Mutating an antibody Fv against an Enterococcus PcfJ domain-containing protein

Target, a PcfJ domain-containing protein from Enterococcus (possibly a single domain of it): MKKLEQEIDEYMFLVPKKLEEIVEEGKNLNHCVGSYVEKHKTGETTIIFMRKKESQDQSLYTIEYKNKHIVQIQGYKNKEVIPEKVREVANKWVKKIS

Starting Fv (heavy chain H: and light chain L:, each numbered sequentially; target residues carry no prefix): VH: EVKLEESGGGLVQPGGSMKLSCAASGFRIGHVYNDWVRQSPEKGLEWVAEIGIIFTDPAIHYAESVKGRFTVSRDDSKSSVYLQMNSLRAEDTGIYYCSGLDGMYWGQGTLVTVSA VL: QVVLTQSPGIMSASPGEKVTITCSASSSLKYMYWFQQKPGTSPKLWIYSTSVLASGVPARFRGSGSGTSYSLTISRMEAEDAATYYCQQHRSYPYTFGGGTKLEIK

Predicted structure:
Amino acid sequence: MKKLEQEIDEYMFLVPKKLEEIVEEGKNLNHCVGSYVEKHKTGETTIIFMRKKESQDQSLYTIEYKNKHIVQIQGYKNKEVIPEKVREVANKWVKKIS
Amino acid sequence: EVKLEESGGGLVQPGGSMKLSCAASGFRIGHVYNDWVRQSPEKGLEWVAEIGIIFTDPAIHYAESVKGRFTVSRDDSKSSVYLQMNSLRAEDTGIYYCSGLDGMYWGQGTLVTVSA
Amino acid sequence: QVVLTQSPGIMSASPGEKVTITCSASSSLKYMYWFQQKPGTSPKLWIYSTSVLASGVPARFRGSGSGTSYSLTISRMEAEDAATYYCQQHRSYPYTFGGGTKLEIK
């Protein structure tokens, strides 16, 4: 019924299948892996990878999705500003999967 | 608190059928990949089957030794995964575990004995 | 299918000893998963993605390896570490397990 994996504009939204994918995402983006694994483990928060559709194997943005809304979008390490276009595409994704 | 609980095991004759259930509490069973794993003294731990998450196209995979005889299904409204086992053989004897998220979760197991 | 060969099959260690359990694969893998099992209980995820300790696993445990060679190491054996350890690969179906290593305390 709900299919979280969608292609919207130039981006692909992916759901991790295995724990190693979450670990890899955190390593590639310099994020705290333990927090993501714990949230995904309980189903409280769903971790979503937002990547370019032509390079889906390359980490770009990580989304925390909970209770039908985006809690957070994070890019490469530290406080990089998420472009407004990226937030707009992510909001299209939320609407399309609701 | 996250729990998985298997049920439905027991004694069955060769050629018979049995359906195992795995009920989840404390998490959404369709939000993680679910696997059936069995264990016997002769073969140790043996992966049997996997059913994917509700957010993607169905991804159901079987070990070659059970393909065509076993069927995995999921009922999200009952937070349960099932293993329908047909044409059972002696080598199917073992403890059957329901497992989730790459083995982060395991049930207690249910014993299946296939014997004449 | 990928065959995982664990070594040794059975071993004993005194308290405080360093323990190394190996898992070799018939073809190259990206990651290894390790499970601990005690008699009468279900397996528990112990180490995932080769080197990440599962929640609650003591820091004396370490996972390492790449390609076809992986290991689980206990820096200082404790009585509670006595158990059977299994490796598992998730690279290709079927997701095979190793045959197990039974670790006993002396």

Every structure, contact and outcome described here was predicted by computation, and none was measured.

Step 1. The mutation H:Y105A scored far below the starting design, which remained the parent for the next step. In CDR-H3, H:Y105 had rested against K41 and formed a hydrogen bond to its backbone. Alanine has neither the ring to cover a lysine's hydrocarbon stem nor the hydroxyl to reach the main chain. The mutant could not be placed reliably on the target, so the loss of these contacts was a likely explanation but an inferred one.

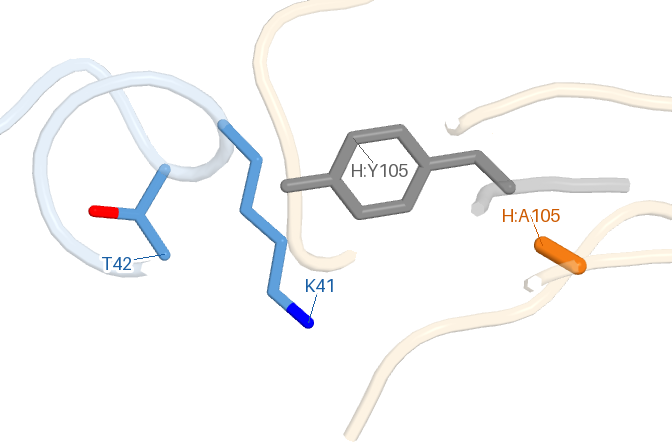
H:Y105A near K41 and T42, with the old side chain in gray, the new one in orange and target residues in blue. Each close-up shows one of several predicted models, with close polar atoms joined by dashes; the text counts only contacts that most of the models share.

Step 2. H:L101F scored above the parent and was carried forward. The CDR-H3 leucine had touched L19 and K41; phenylalanine kept both and also reached I22 and H40. Elsewhere, H:F27 met T42, H:H31 met G43 and H:Y33 met K18. In exchange, H:M104 left K41, L:V52 left V23, and L:Y33 lost its hydrogen bond to the E20 backbone. The larger, flat ring probably filled this partly nonpolar patch well enough to outweigh those losses.

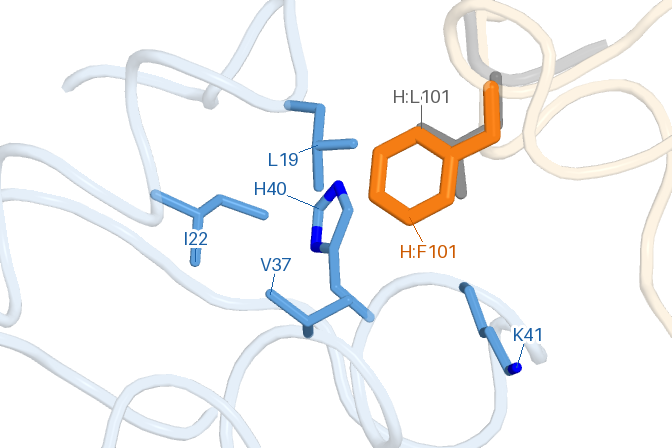
H:L101F among target residues L19, I22, V37, H40 and K41.

Step 3. With H:M104R, the design scored below the parent, and methionine stayed. This CDR-H3 residue had lain against L19. No dependable model of the arginine complex emerged, but a charged group would plausibly be a poor partner for leucine, especially with the positive K41 nearby.

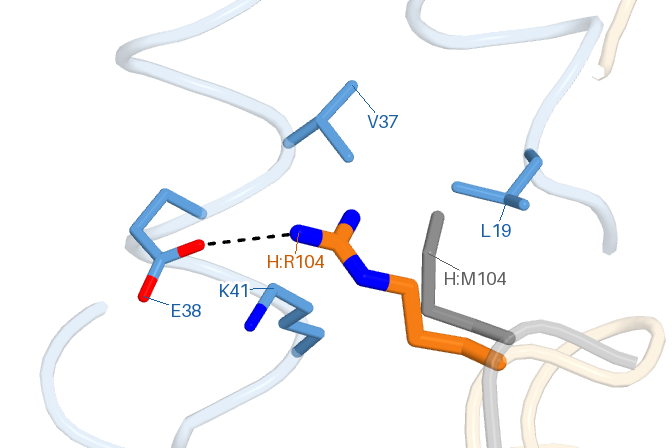
H:M104R with target residues L19, V37, E38 and K41.

Step 4. The pair H:I53Y + L:Y93S scored below the parent and was dropped. H:I53 in CDR-H2 had made a nonpolar contact with V15, while L:Y93 in CDR-L3 had only grazed K18. Neither replacement held a consistent contact with the target. K18 also lost its packing with H:Y33 and both its packing and its hydrogen bond with L:Y95, although H:M104 regained K41. The cost could have arisen at V15, around K18 or at both, since neither mutation was tried alone.

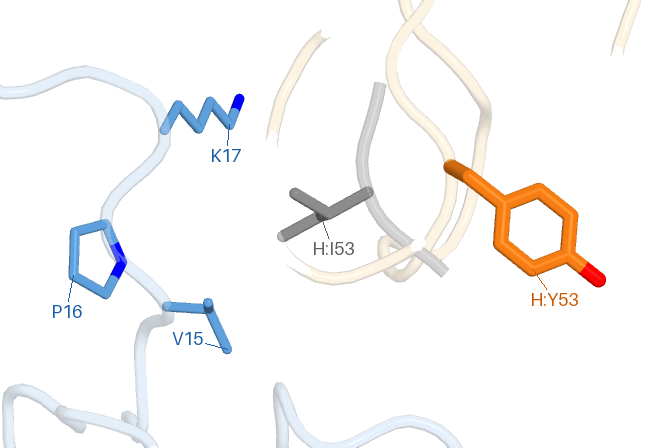
H:I53Y beside target residues V15, P16 and K17.

Step 5. L:Y48W scored far below the parent and was discarded. Although it belonged to the framework, L:Y48 had sat directly against L19 and V23. The tryptophan variant gave no trustworthy binding geometry. Its double ring may have been too bulky for the space beside this target helix, as aromatic residues are often not interchangeable in a close fit.

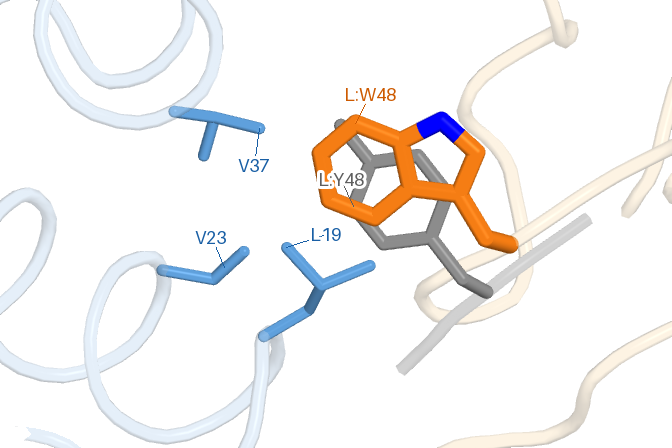
L:Y48W with target residues L19, V23 and V37.

Step 6. H:Y33K scored far above the parent and joined H:L101F in the design. The CDR-H1 tyrosine had leaned on K17 and K18, whereas the lysine merely brushed them. Nearby, H:H31 gained a hydrogen bond to the H40 backbone and packing against H40 and T46. The salt bridge from H:E50 to K18 disappeared, as did the packing of H:T56 on E5 and of H:D102 on K18. The lysine's own contacts did not explain the gain, and a positive charge beside two others would ordinarily look unfavorable. Removing the ring may have let CDR-H1 settle better against H40.

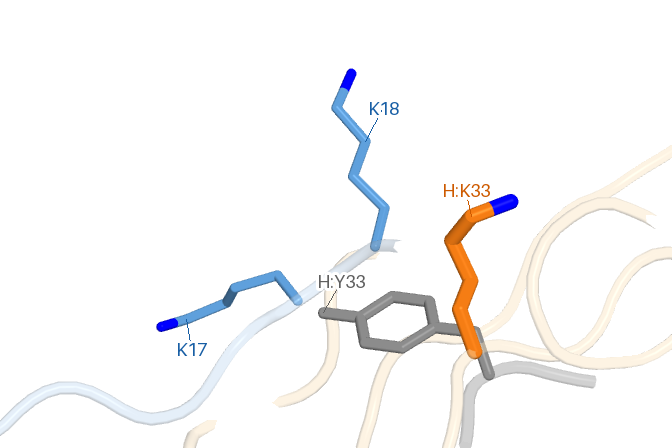
H:Y33K next to target residues K17 and K18.

Step 7. Together, H:F27Y + L:Y31G scored below the parent, and neither was kept. L:Y31 in CDR-L1 had covered E20 and E24 and hydrogen-bonded to E24; glycine, having no side chain, made no lasting contact. In the heavy chain, residue H:27 shifted from T42 to K41, and H:R28 picked up T42 and a main-chain hydrogen bond with K41. H:H31 gained a hydrogen bond from its own backbone to H40 but stopped packing against H40, G43 and T46. Either the uncovered glutamates or the rearranged CDR-H1 could have accounted for the decline.

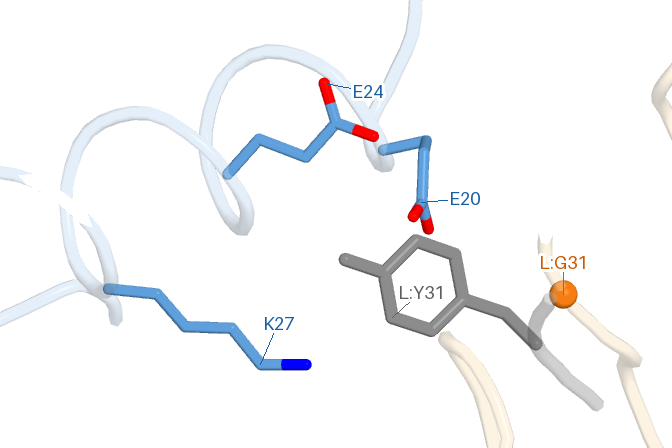
L:Y31G with target residues E20, E24 and K27.

Step 8. L:S51T scored about level with the parent, so serine was retained. Both side chains made only glancing contact with K27 from CDR-L2. At this edge of the interface, an added methyl group apparently had little to gain or disturb.

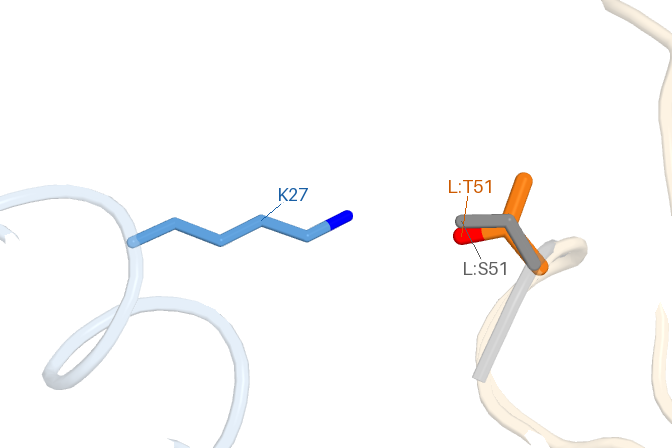
L:S51T near target residue K27.

Step 9. The design carrying H:T56N + L:Y31K scored far below the parent and was set aside. H:T56 in CDR-H2 had touched K17, whereas asparagine lay against K3 and E5 and hydrogen-bonded to E5. Lysine at L:31 scarcely reached E20 and E24, giving up the tyrosine's packing and hydrogen bond without forming a salt bridge. H:D102 regained K18, but H:F27 lost T42 and H:H31 lost its packing with H40 and G43. The two mutations' effects could not be separated, though the model showed that opposite charges placed near each other need not pair.

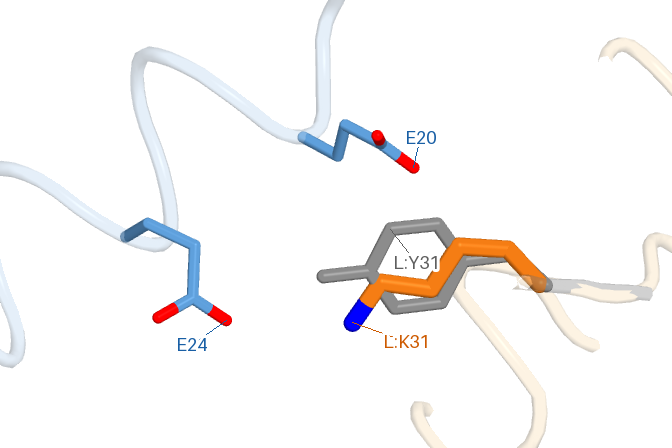
L:Y31K near target residues E20 and E24, with the old binder superimposed on the new pose.

Step 10. H:F101E + L:Y95V scored far below the parent, which was left unchanged. H:F101 had spanned L19, I22, H40 and K41, while L:Y95 in CDR-L3 had only skimmed K18. The new complex was too uncertain for its contacts to be read. Burying a carboxylate against leucine and isoleucine is usually costly, which made the glutamate the likelier cause, but a contribution from the valine was not excluded.

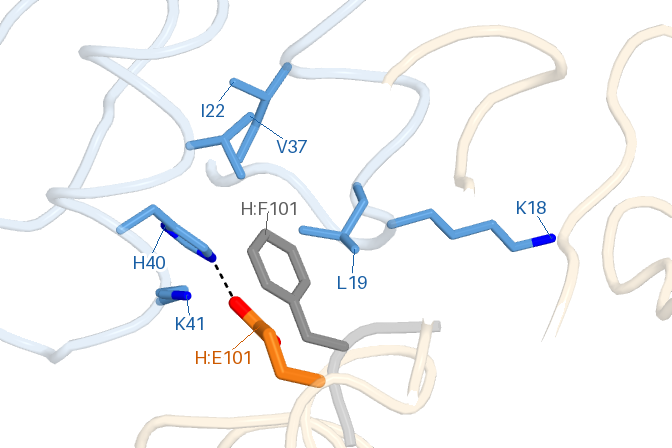
H:F101E among target residues K18, L19, I22, V37, H40 and K41.

Step 11. The combination H:F55Y + H:M104I scored above the parent, and both mutations were carried forward. Tyrosine at H:55 in CDR-H2 preserved the phenylalanine's contacts with L4 and V15. Isoleucine at H:104 kept L19 and exchanged V37 for K41, and H:F101 added a contact with K18. A branched, less flexible side chain may have suited the L19 surface while supplying the nonpolar character that arginine had lacked. The improvement could nonetheless be credited only to the pair.

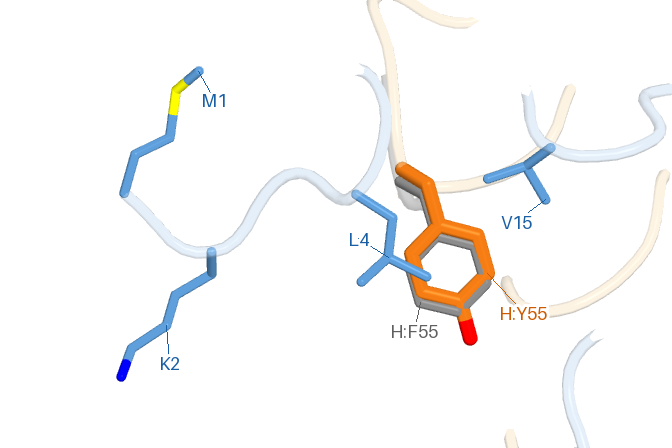
H:F55Y with target residues M1, K2, L4 and V15.

Step 12. L:Y95N scored much the same as the parent and was not adopted. The tyrosine's faint contact with K18 vanished, while L:H90 came to lie against K18 and hydrogen-bond to it. Either this neighbor compensated, or L:Y95 had been contributing little in this parent.

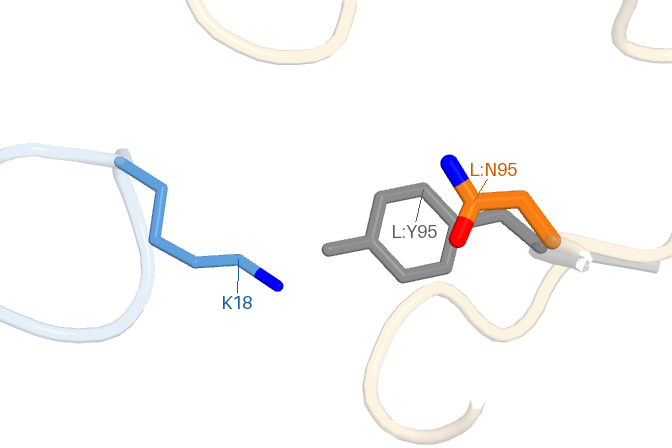
L:Y95N beside target residue K18.

Step 13. With H:D102G + L:Y31F, the design scored far below the parent, and both mutations were rejected. H:D102 in CDR-H3 had touched L19 and hydrogen-bonded to its backbone, and L:Y31 had lain across E20 and E24 with a hydrogen bond to E24. Each mutation removed a hydrogen-bonding group, and glycine may also have loosened CDR-H3. With no reliable placement of the mutant and no single mutants to compare, the share of each remained unknown.

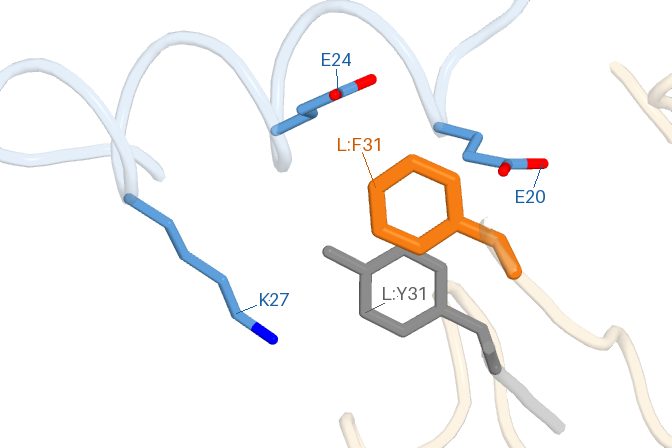
L:Y31F with target residues E20, E24 and K27.

Step 14. L:Y33W scored on a par with the parent, and tyrosine stayed. This CDR-L1 position traded a hydrogen bond to E20 for packing against L19 and E20. The broader ring seemed to repay roughly what the lost hydroxyl had provided, so a substitution that had been costly at L:48 was tolerated here.

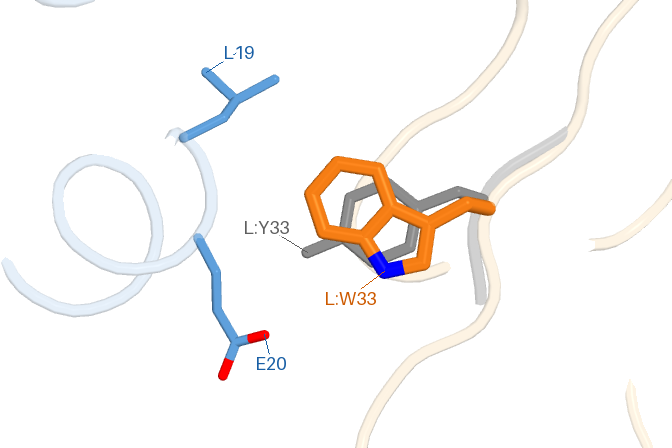
L:Y33W next to target residues L19 and E20.

Step 15. L:S55R scored neither clearly above nor clearly below the parent and was not kept. The CDR-L2 serine had hardly reached E38, whereas arginine formed a salt bridge with it. Meanwhile, the salt bridge between H:D57 and K3 was lost. The two changes may have cancelled, and exposed ion pairs often add little because water already solvates both partners well.

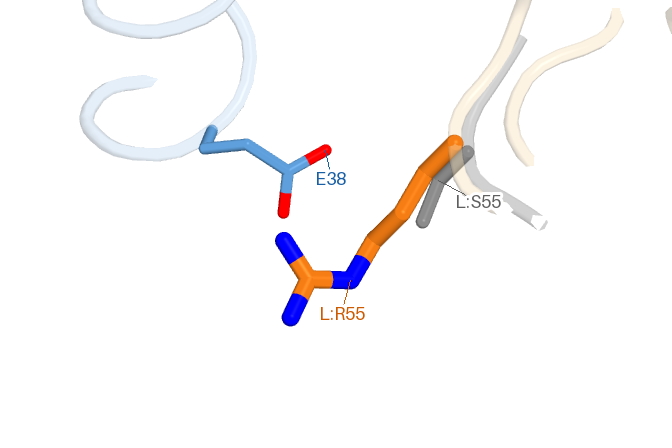
L:S55R near target residue E38.

The best design overall came from step 11. It carried H:Y33K + H:F55Y + H:L101F + H:M104I, scored far above the starting Fv and had a confidently predicted interface.

Final Fv: VH: EVKLEESGGGLVQPGGSMKLSCAASGFRIGHVKNDWVRQSPEKGLEWVAEIGIIYTDPAIHYAESVKGRFTVSRDDSKSSVYLQMNSLRAEDTGIYYCSGFDGIYWGQGTLVTVSA VL: QVVLTQSPGIMSASPGEKVTITCSASSSLKYMYWFQQKPGTSPKLWIYSTSVLASGVPARFRGSGSGTSYSLTISRMEAEDAATYYCQQHRSYPYTFGGGTKLEIK

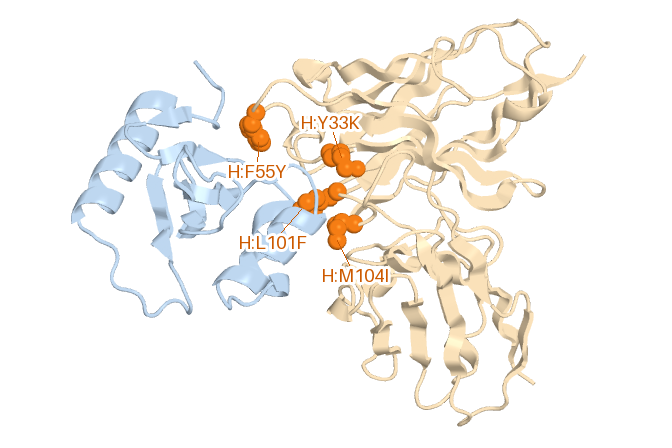
The whole final complex, with the target in pale blue, the binder in pale orange and the side chains that differ from the start as orange spheres.

The predictions favored a binder that covered the surface around L19, I22, V23 and K41 with well-fitted nonpolar and aromatic side chains. That meant phenylalanine at H:101, a hydrophobic residue such as isoleucine at H:104, and tyrosines at L:48 and H:105. Hydrogen bonds to the target backbone bordered this core, from H:D102 to L19, H:Y105 to K41 and H:H31 to H40. The bond to H40 appeared when lysine replaced tyrosine at H:33, a strongly favored change whose benefit seemed indirect.

On the flanks, the favored models kept tyrosine at L:31 against E20 and E24. Every design that replaced it scored lower, although each also carried a second mutation. They also kept isoleucine at H:53 on V15 and an aromatic ring at H:55 over L4 and V15, with salt bridges from H:D57 to K3 and from L:K30 to E24.

The predictions argued against shortening H:Y105 to alanine, enlarging L:Y48 to tryptophan or putting arginine at H:104. On the weaker evidence of paired mutations, they also disfavored a negative charge at H:101 and glycine at H:102. The changes tried at L:33, L:51, L:55 and L:95 left predicted binding about the same, even when one of them created a new salt bridge.